Student: The target is a STAS domain-containing protein from Thiomicrospira: MSSQVTLPENLTIHHINDHFAELKQSILSENENLVFDAGQIDSIDTSGLQMLLALVENLKSREVSFNWQNVNSTLKDNALNIGLVSQLQLQ

The starting minibinder has 89 residues: MSEKELKEEFEKALKELEKIKDKLPPEELNFNLLSFLKGVIVAGMADFPLPKPDEKVTEEDLREAYKNFKPYDLKIFKTLIENLKRKAQ

Computed backbone of the complex, before any changes:
Amino acid sequence: MSSQVTLPENLTIHHINDHFAELKQSILSENENLVFDAGQIDSIDTSGLQMLLALVENLKSREVSFNWQNVNSTLKDNALNIGLVSQLQLQ
Amino acid sequence: MSEKELKEEFEKALKELEKIKDKLPPEELNFNLLSFLKGVIVAGMADFPLPKPDEKVTEEDLREAYKNFKPYDLKIFKTLIENLKRKAQ
Repeated sequence: MSSQVTLPENLTIHHINDHFAELKQSILSENENLVFDAGQIDSIDTSGLQMLLALVENLKSREVSFNWQNVNSTLKDNALNIGLVSQLQLQ
Repeated sequence: MSEKELKEEFEKALKELEKIKDKLPPEELNFNLLSFLKGVIVAGMADFPLPKPDEKVTEEDLREAYKNFKPYDLKIFKTLIENLKRKAQ
């Protein structure tokens, strides 16, 4: 039984406060498997990538497994540019 | 890496930023630094007030943020500086 968390369209400096508050609550209630759905991501900047890494590190610290679905070029290319592909497990 | 080695890497990155800061459009430079600072604050201190979008990011701001770096924030900062260096050429 995996839970799905759908990531929002704009993970950027202008939107990140509200998104992090909501996403943090979503992952804190999960103690087992979690799936990030990245299919709607249309824009992402450094703040968005740092938010994703914080969510991933939280899951790792609680030993909650996670996977990605629908990873697109927007997420992958930006993760590559900042060197986070491996840490986010986006291969 | 020890805390001393991490601080030395941070200081090196600040020196590289100083070399290039005048070679970039000021608004572009500030946006990139502000986005990084918001990332540090949001990821580490979700209930902490964020800097205003129109504030100029100073070296002192970066040094204060360093006190709150998670293990990966230094890597992100160094990579950001390298990307800005490429844009400055």

Where do they meet?

Tutor: The binder's second helix lies against target Ile13, Ile16, Phe20, Asp45, Thr46, Ser47 and Gln50. Its fourth helix meets target Gln50, Leu53 and the stretch from Asn81 to Leu84. All structures and outcomes here are computed predictions, unchecked by experiment.

Student: What would you expect F31Y in the binder to do to binding?

Tutor: Strengthen it greatly, by prediction. Phe31 packs against target Ile13. Tyrosine keeps that contact and also reaches target Asp45, where its hydroxyl can donate a hydrogen bond to the carboxylate. This design becomes the template, the best so far, on which further substitutions are made.

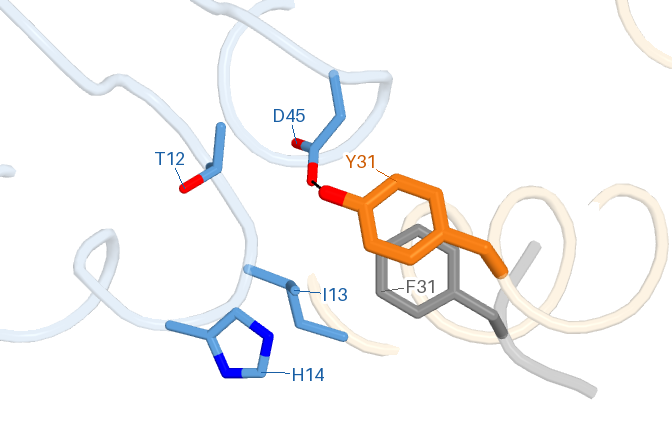
F31Y, with the old side chain gray, the new one orange, and target Thr12, Ile13, His14 and Asp45 blue. These views use one predicted model apiece and draw its polar contacts as dashes; the discussion ignores those that don't recur across predictions.

Student: If you tried F36V, what would you anticipate?

Tutor: A large predicted decline. Phe36 covers target Thr46 and Gln50, while valine reaches only Thr46. Contacts appear elsewhere, with target Met51 and His14, but apparently cannot replace the ring. Phe36 stays.

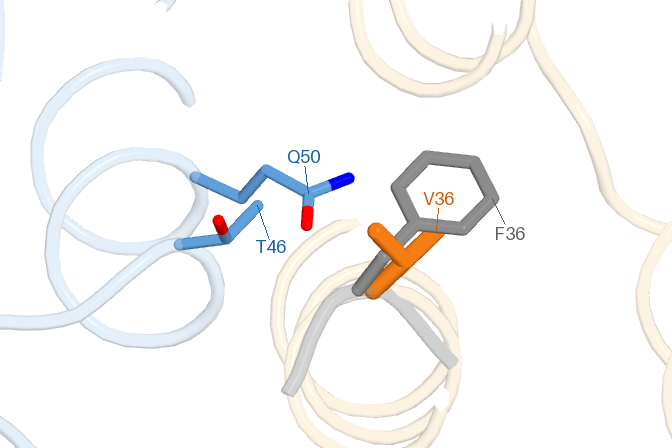
F36V beside target Thr46 and Gln50.

Student: How does N83H affect affinity?

Tutor: Predicted affinity increases. In the template, binder Asn83 only grazes target Asn81, whereas histidine's ring rests against it. Binder Leu80 also gains contact with target Ile82, although binder Asp73 loses its hydrogen bond to target Gln50. His83 joins the template.

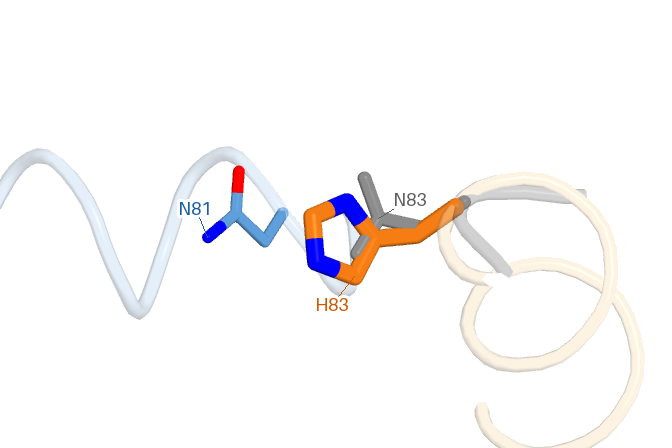
N83H beside target Asn81.

Student: What should T79W do to binding strength?

Tutor: Weaken it sharply, the predictions say. Both residues touch target Ile82, but with tryptophan the second helix's contacts shift: binder Tyr31 stops packing on target Asp45, and binder Lys38 loses its hydrogen bond to target Asn17. The bulky ring may disturb how the whole binder sits.

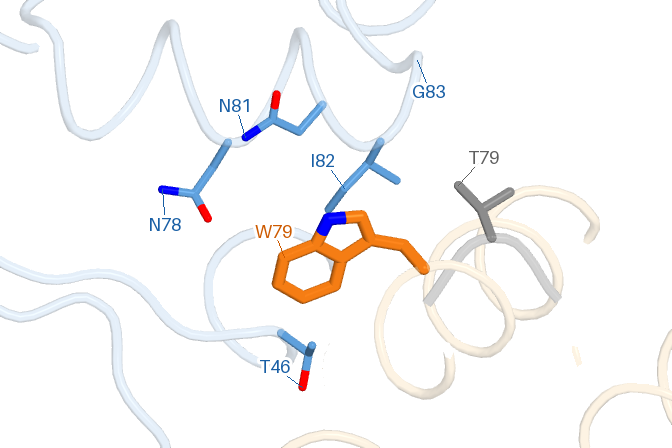
T79W among target Thr46, Asn78, Asn81, Ile82 and Gly83.

Student: What outcome would you anticipate for V40R?

Tutor: A steep computed decline. Valine and arginine alike only brush target Gln50, so the long, charged side chain gains no partner. Binder Phe36 stops packing against Gln50, which may contribute, despite new contacts elsewhere.

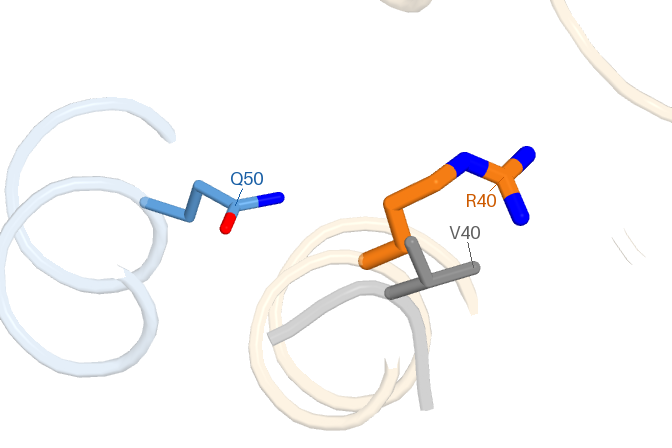
V40R beside target Gln50.

Student: How would you evaluate M45S?

Tutor: It has no discernible effect on predicted affinity. Met45, in a binder loop, hardly reaches target Lys24, and serine makes no lasting contact, so there seems little to lose. The template keeps methionine.

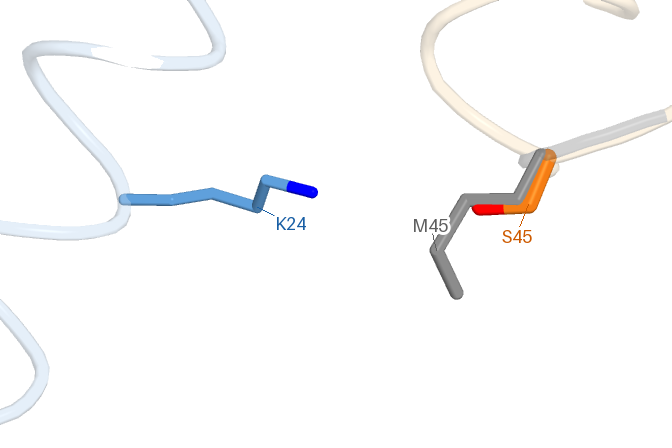
M45S near target Lys24.

Student: What do you expect Y72T to do to binding?

Tutor: Strengthen it, according to the predictions. Tyr72 lies against target Leu53 and Gln87 and hydrogen-bonds to the latter; threonine just skims Gln87. Binder Phe36 also stops packing against target Gln50, so the contacts don't explain the gain. Thr72 is carried forward.

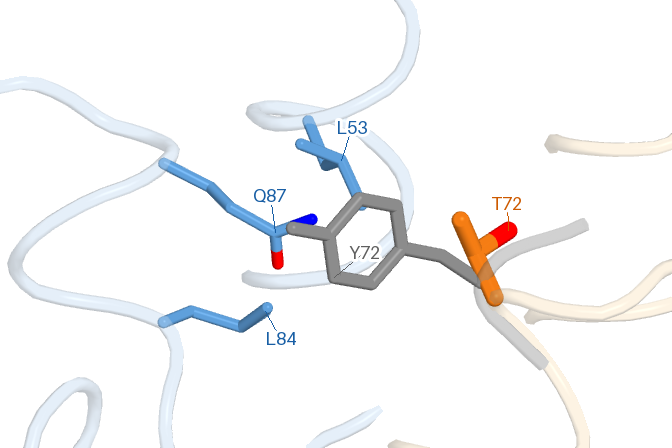
Y72T near target Leu53, Leu84 and Gln87.

Student: Suppose you tried L80I?

Tutor: Expect a large decline in binding. Leu80 packs against target Ile82; isoleucine keeps that and adds target Thr46, yet fares far worse. Perhaps its branching next to the backbone suits this helix position poorly. Leu80 stays.

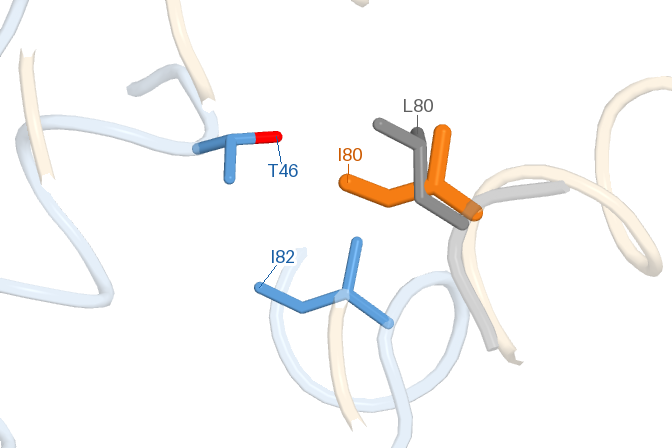
L80I beside target Thr46 and Ile82.

Student: What is the effect of I76D on affinity?

Tutor: Predicted affinity falls steeply, and the binder can no longer be placed reliably. Ile76 nestles against target Ile82 and Leu84. Aspartate would put a charge on that hydrophobic patch, probably giving up water without finding a polar partner.

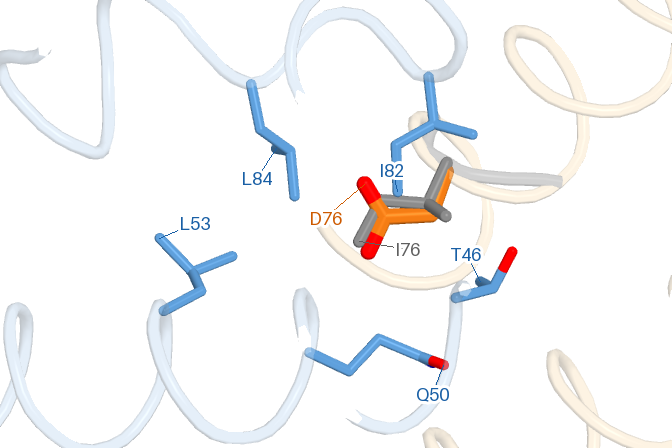
I76D, laid onto the template's pose, with target Thr46, Gln50, Leu53, Ile82 and Leu84.

Student: Would K75E change binding strength?

Tutor: Probably not; the prediction is about level. In the template, Lys75 only grazes target Gly83 and Gln87, and glutamate has no steady contact. Charge seems to matter little at this fringe, and lysine remains.

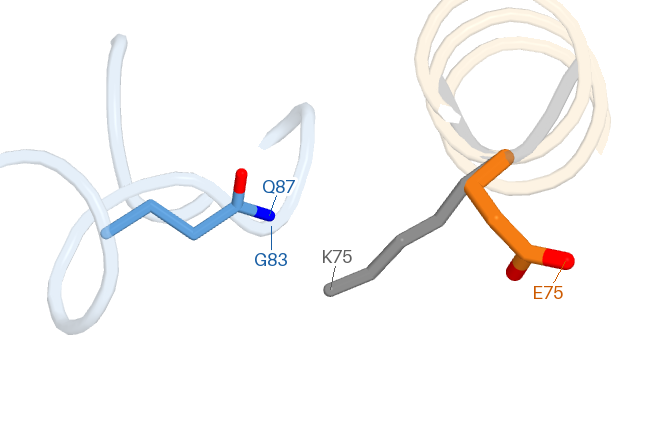
K75E near target Gly83 and Gln87.

Student: And if you tried Y31R?

Tutor: A predicted decline. Arginine might seem a natural partner for target Asp45, but it holds no stable contact, giving up tyrosine's hydrogen bond and its packing on Asp45 and Ile13. A rigid ring apparently serves better than a flexible, charged chain. Tyr31 stays.

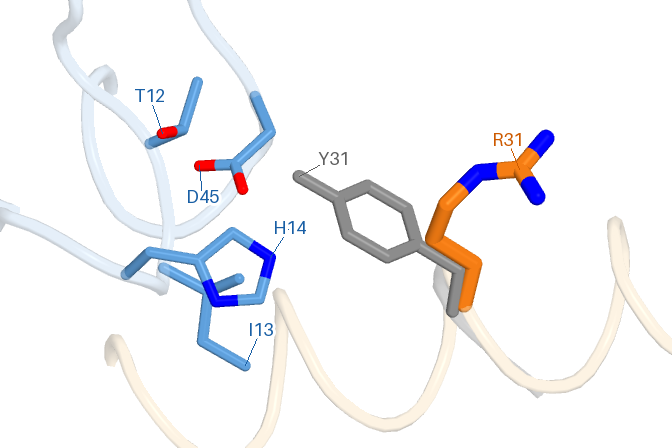
Y31R with target Thr12, Ile13, His14 and Asp45.

Student: What does V42L do to affinity?

Tutor: Computed affinity decreases. Val42 fits against target Ile16, Asn17 and Phe20. Leucine keeps the two hydrophobic partners but loses Asn17, and binder Phe36's backbone loses a hydrogen bond to target Gln50. The longer side chain may nudge the helix out of place, so valine remains.

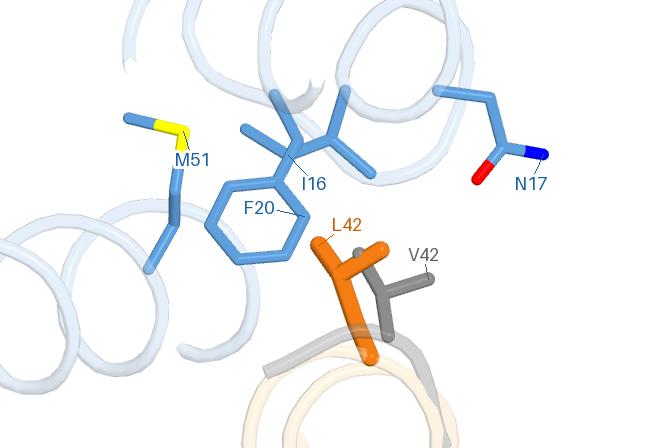
V42L among target Ile16, Asn17, Phe20 and Met51.

Student: What would you expect R86T to do to binding?

Tutor: Probably nothing, going by the prediction. Arg86 scarcely meets target Asn81, and threonine has no lasting contact, suggesting this position lies beyond the useful interface. The template is unchanged.

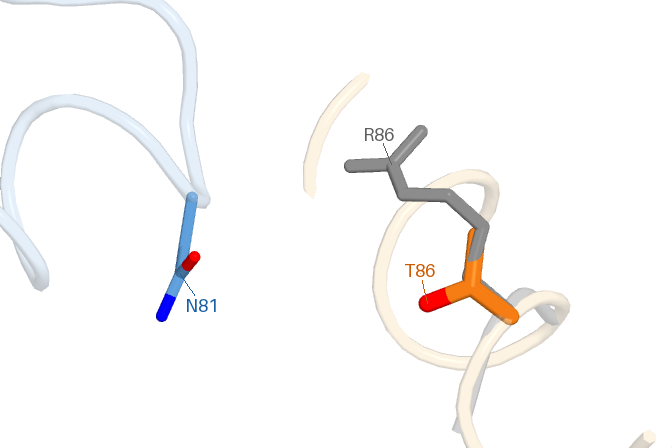
R86T near target Asn81.

Student: What would you anticipate from G39Y?

Tutor: A large predicted decline, with no trustworthy placement of the binder. Gly39 lightly touches target Ser47 and Gln50. Having no side chain probably lets the helix approach closely there, leaving no room for a tyrosine ring.

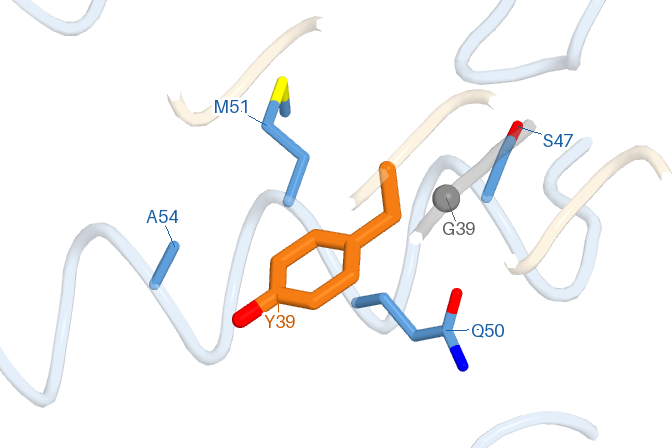
G39Y with target Ser47, Gln50, Met51 and Ala54.

Student: How does K38S bear on affinity?

Tutor: Modelled affinity decreases. Lys38 lays its long chain along target Ile13, Ile16 and Ser47 and hydrogen-bonds to target Asn17. Serine, seemingly too short for either job, only brushes Ile13 and Ser47. Other contacts rearrange, with the binder losing some at target Gln50. Lys38 stays.

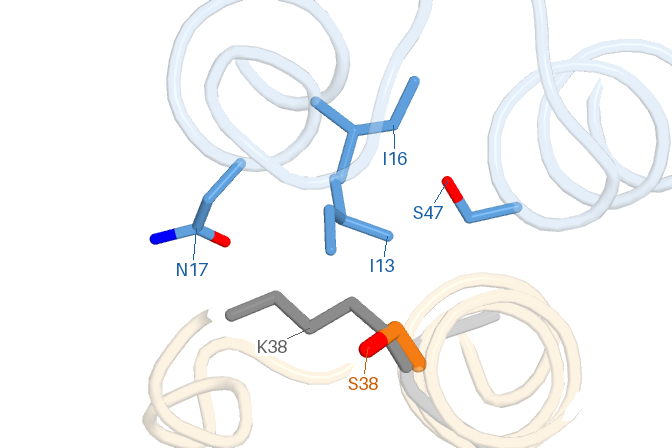
K38S among target Ile13, Ile16, Asn17 and Ser47.

Student: What should H83L do to the strength of binding?

Tutor: Weaken it, by prediction. Both side chains pack against target Asn81, so the contacts alone don't say why. A flat, polar ring may suit that amide better than leucine's hydrocarbon, while reaching farther than the original asparagine. His83 remains.

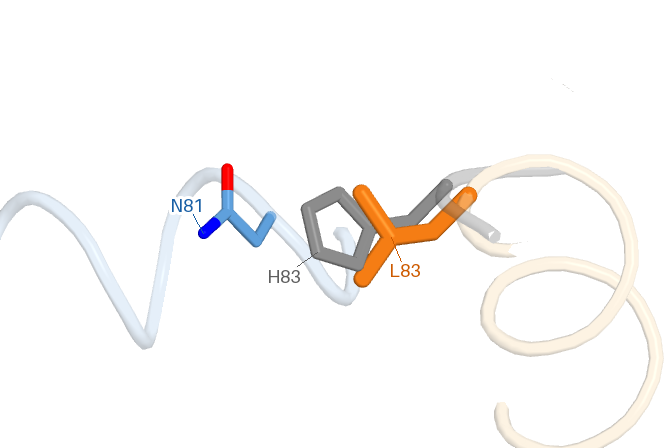
H83L beside target Asn81.

Student: If you tried T79N, what would follow?

Tutor: Essentially no change in predicted binding. Asparagine keeps threonine's contact with target Ile82 and adds a hydrogen bond to its backbone, while binder Lys38 loses contact with target Ser47. The position seems to accept small polar residues, unlike tryptophan. Thr79 stays.

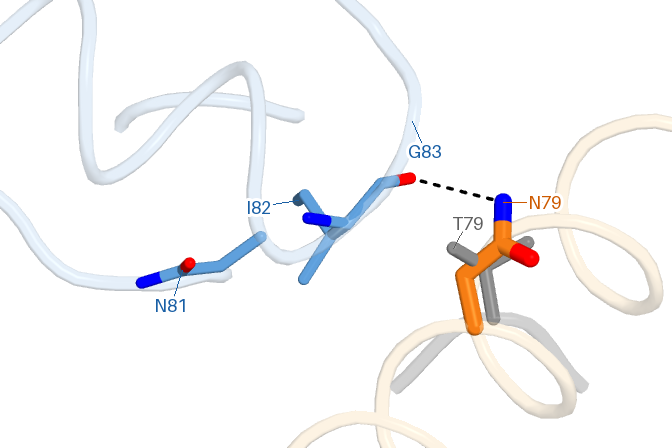
T79N beside target Asn81, Ile82 and Gly83.

Student: Which design is best overall?

Tutor: F31Y+N83H+Y72T, predicted with a confident interface to bind far better than the start: MSEKELKEEFEKALKELEKIKDKLPPEELNYNLLSFLKGVIVAGMADFPLPKPDEKVTEEDLREAYKNFKPTDLKIFKTLIEHLKRKAQ

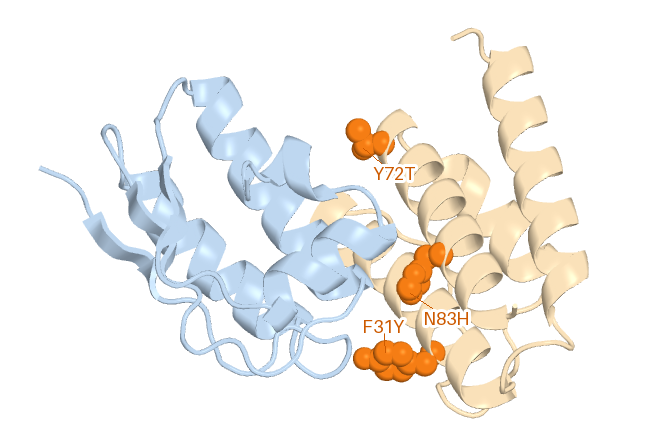
The final complex, target pale blue and binder pale orange, with side chains that differ from the start as orange spheres.

Student: So what does this target want from a binder?

Tutor: On the binder's second helix, the predictions favor Tyr31, an aromatic hydrogen-bond donor spanning target Ile13 and Asp45; the Phe36 ring over target Thr46; long Lys38 reaching target Asn17; tiny Gly39; and compact Val42 against target Ile16 and Phe20. Binder Ser35 hydrogen-bonds to target Asp45 and the backbone of Thr46 and Ser47, and binder Ala43 meets target Gln50, though neither is varied here.

On the fourth helix, they favor hydrophobic Ile76 and Leu80 around target Ile82, a small residue at 79, histidine at 83 against target Asn81, and threonine over tyrosine at 72. Binder positions 45, 75 and 86 appear tolerant.

They disfavor bulk at binder positions 39, 42 and 79, shortening 36 or 38, arginine at 31 or 40, aspartate at 76, isoleucine at 80 and leucine at 83.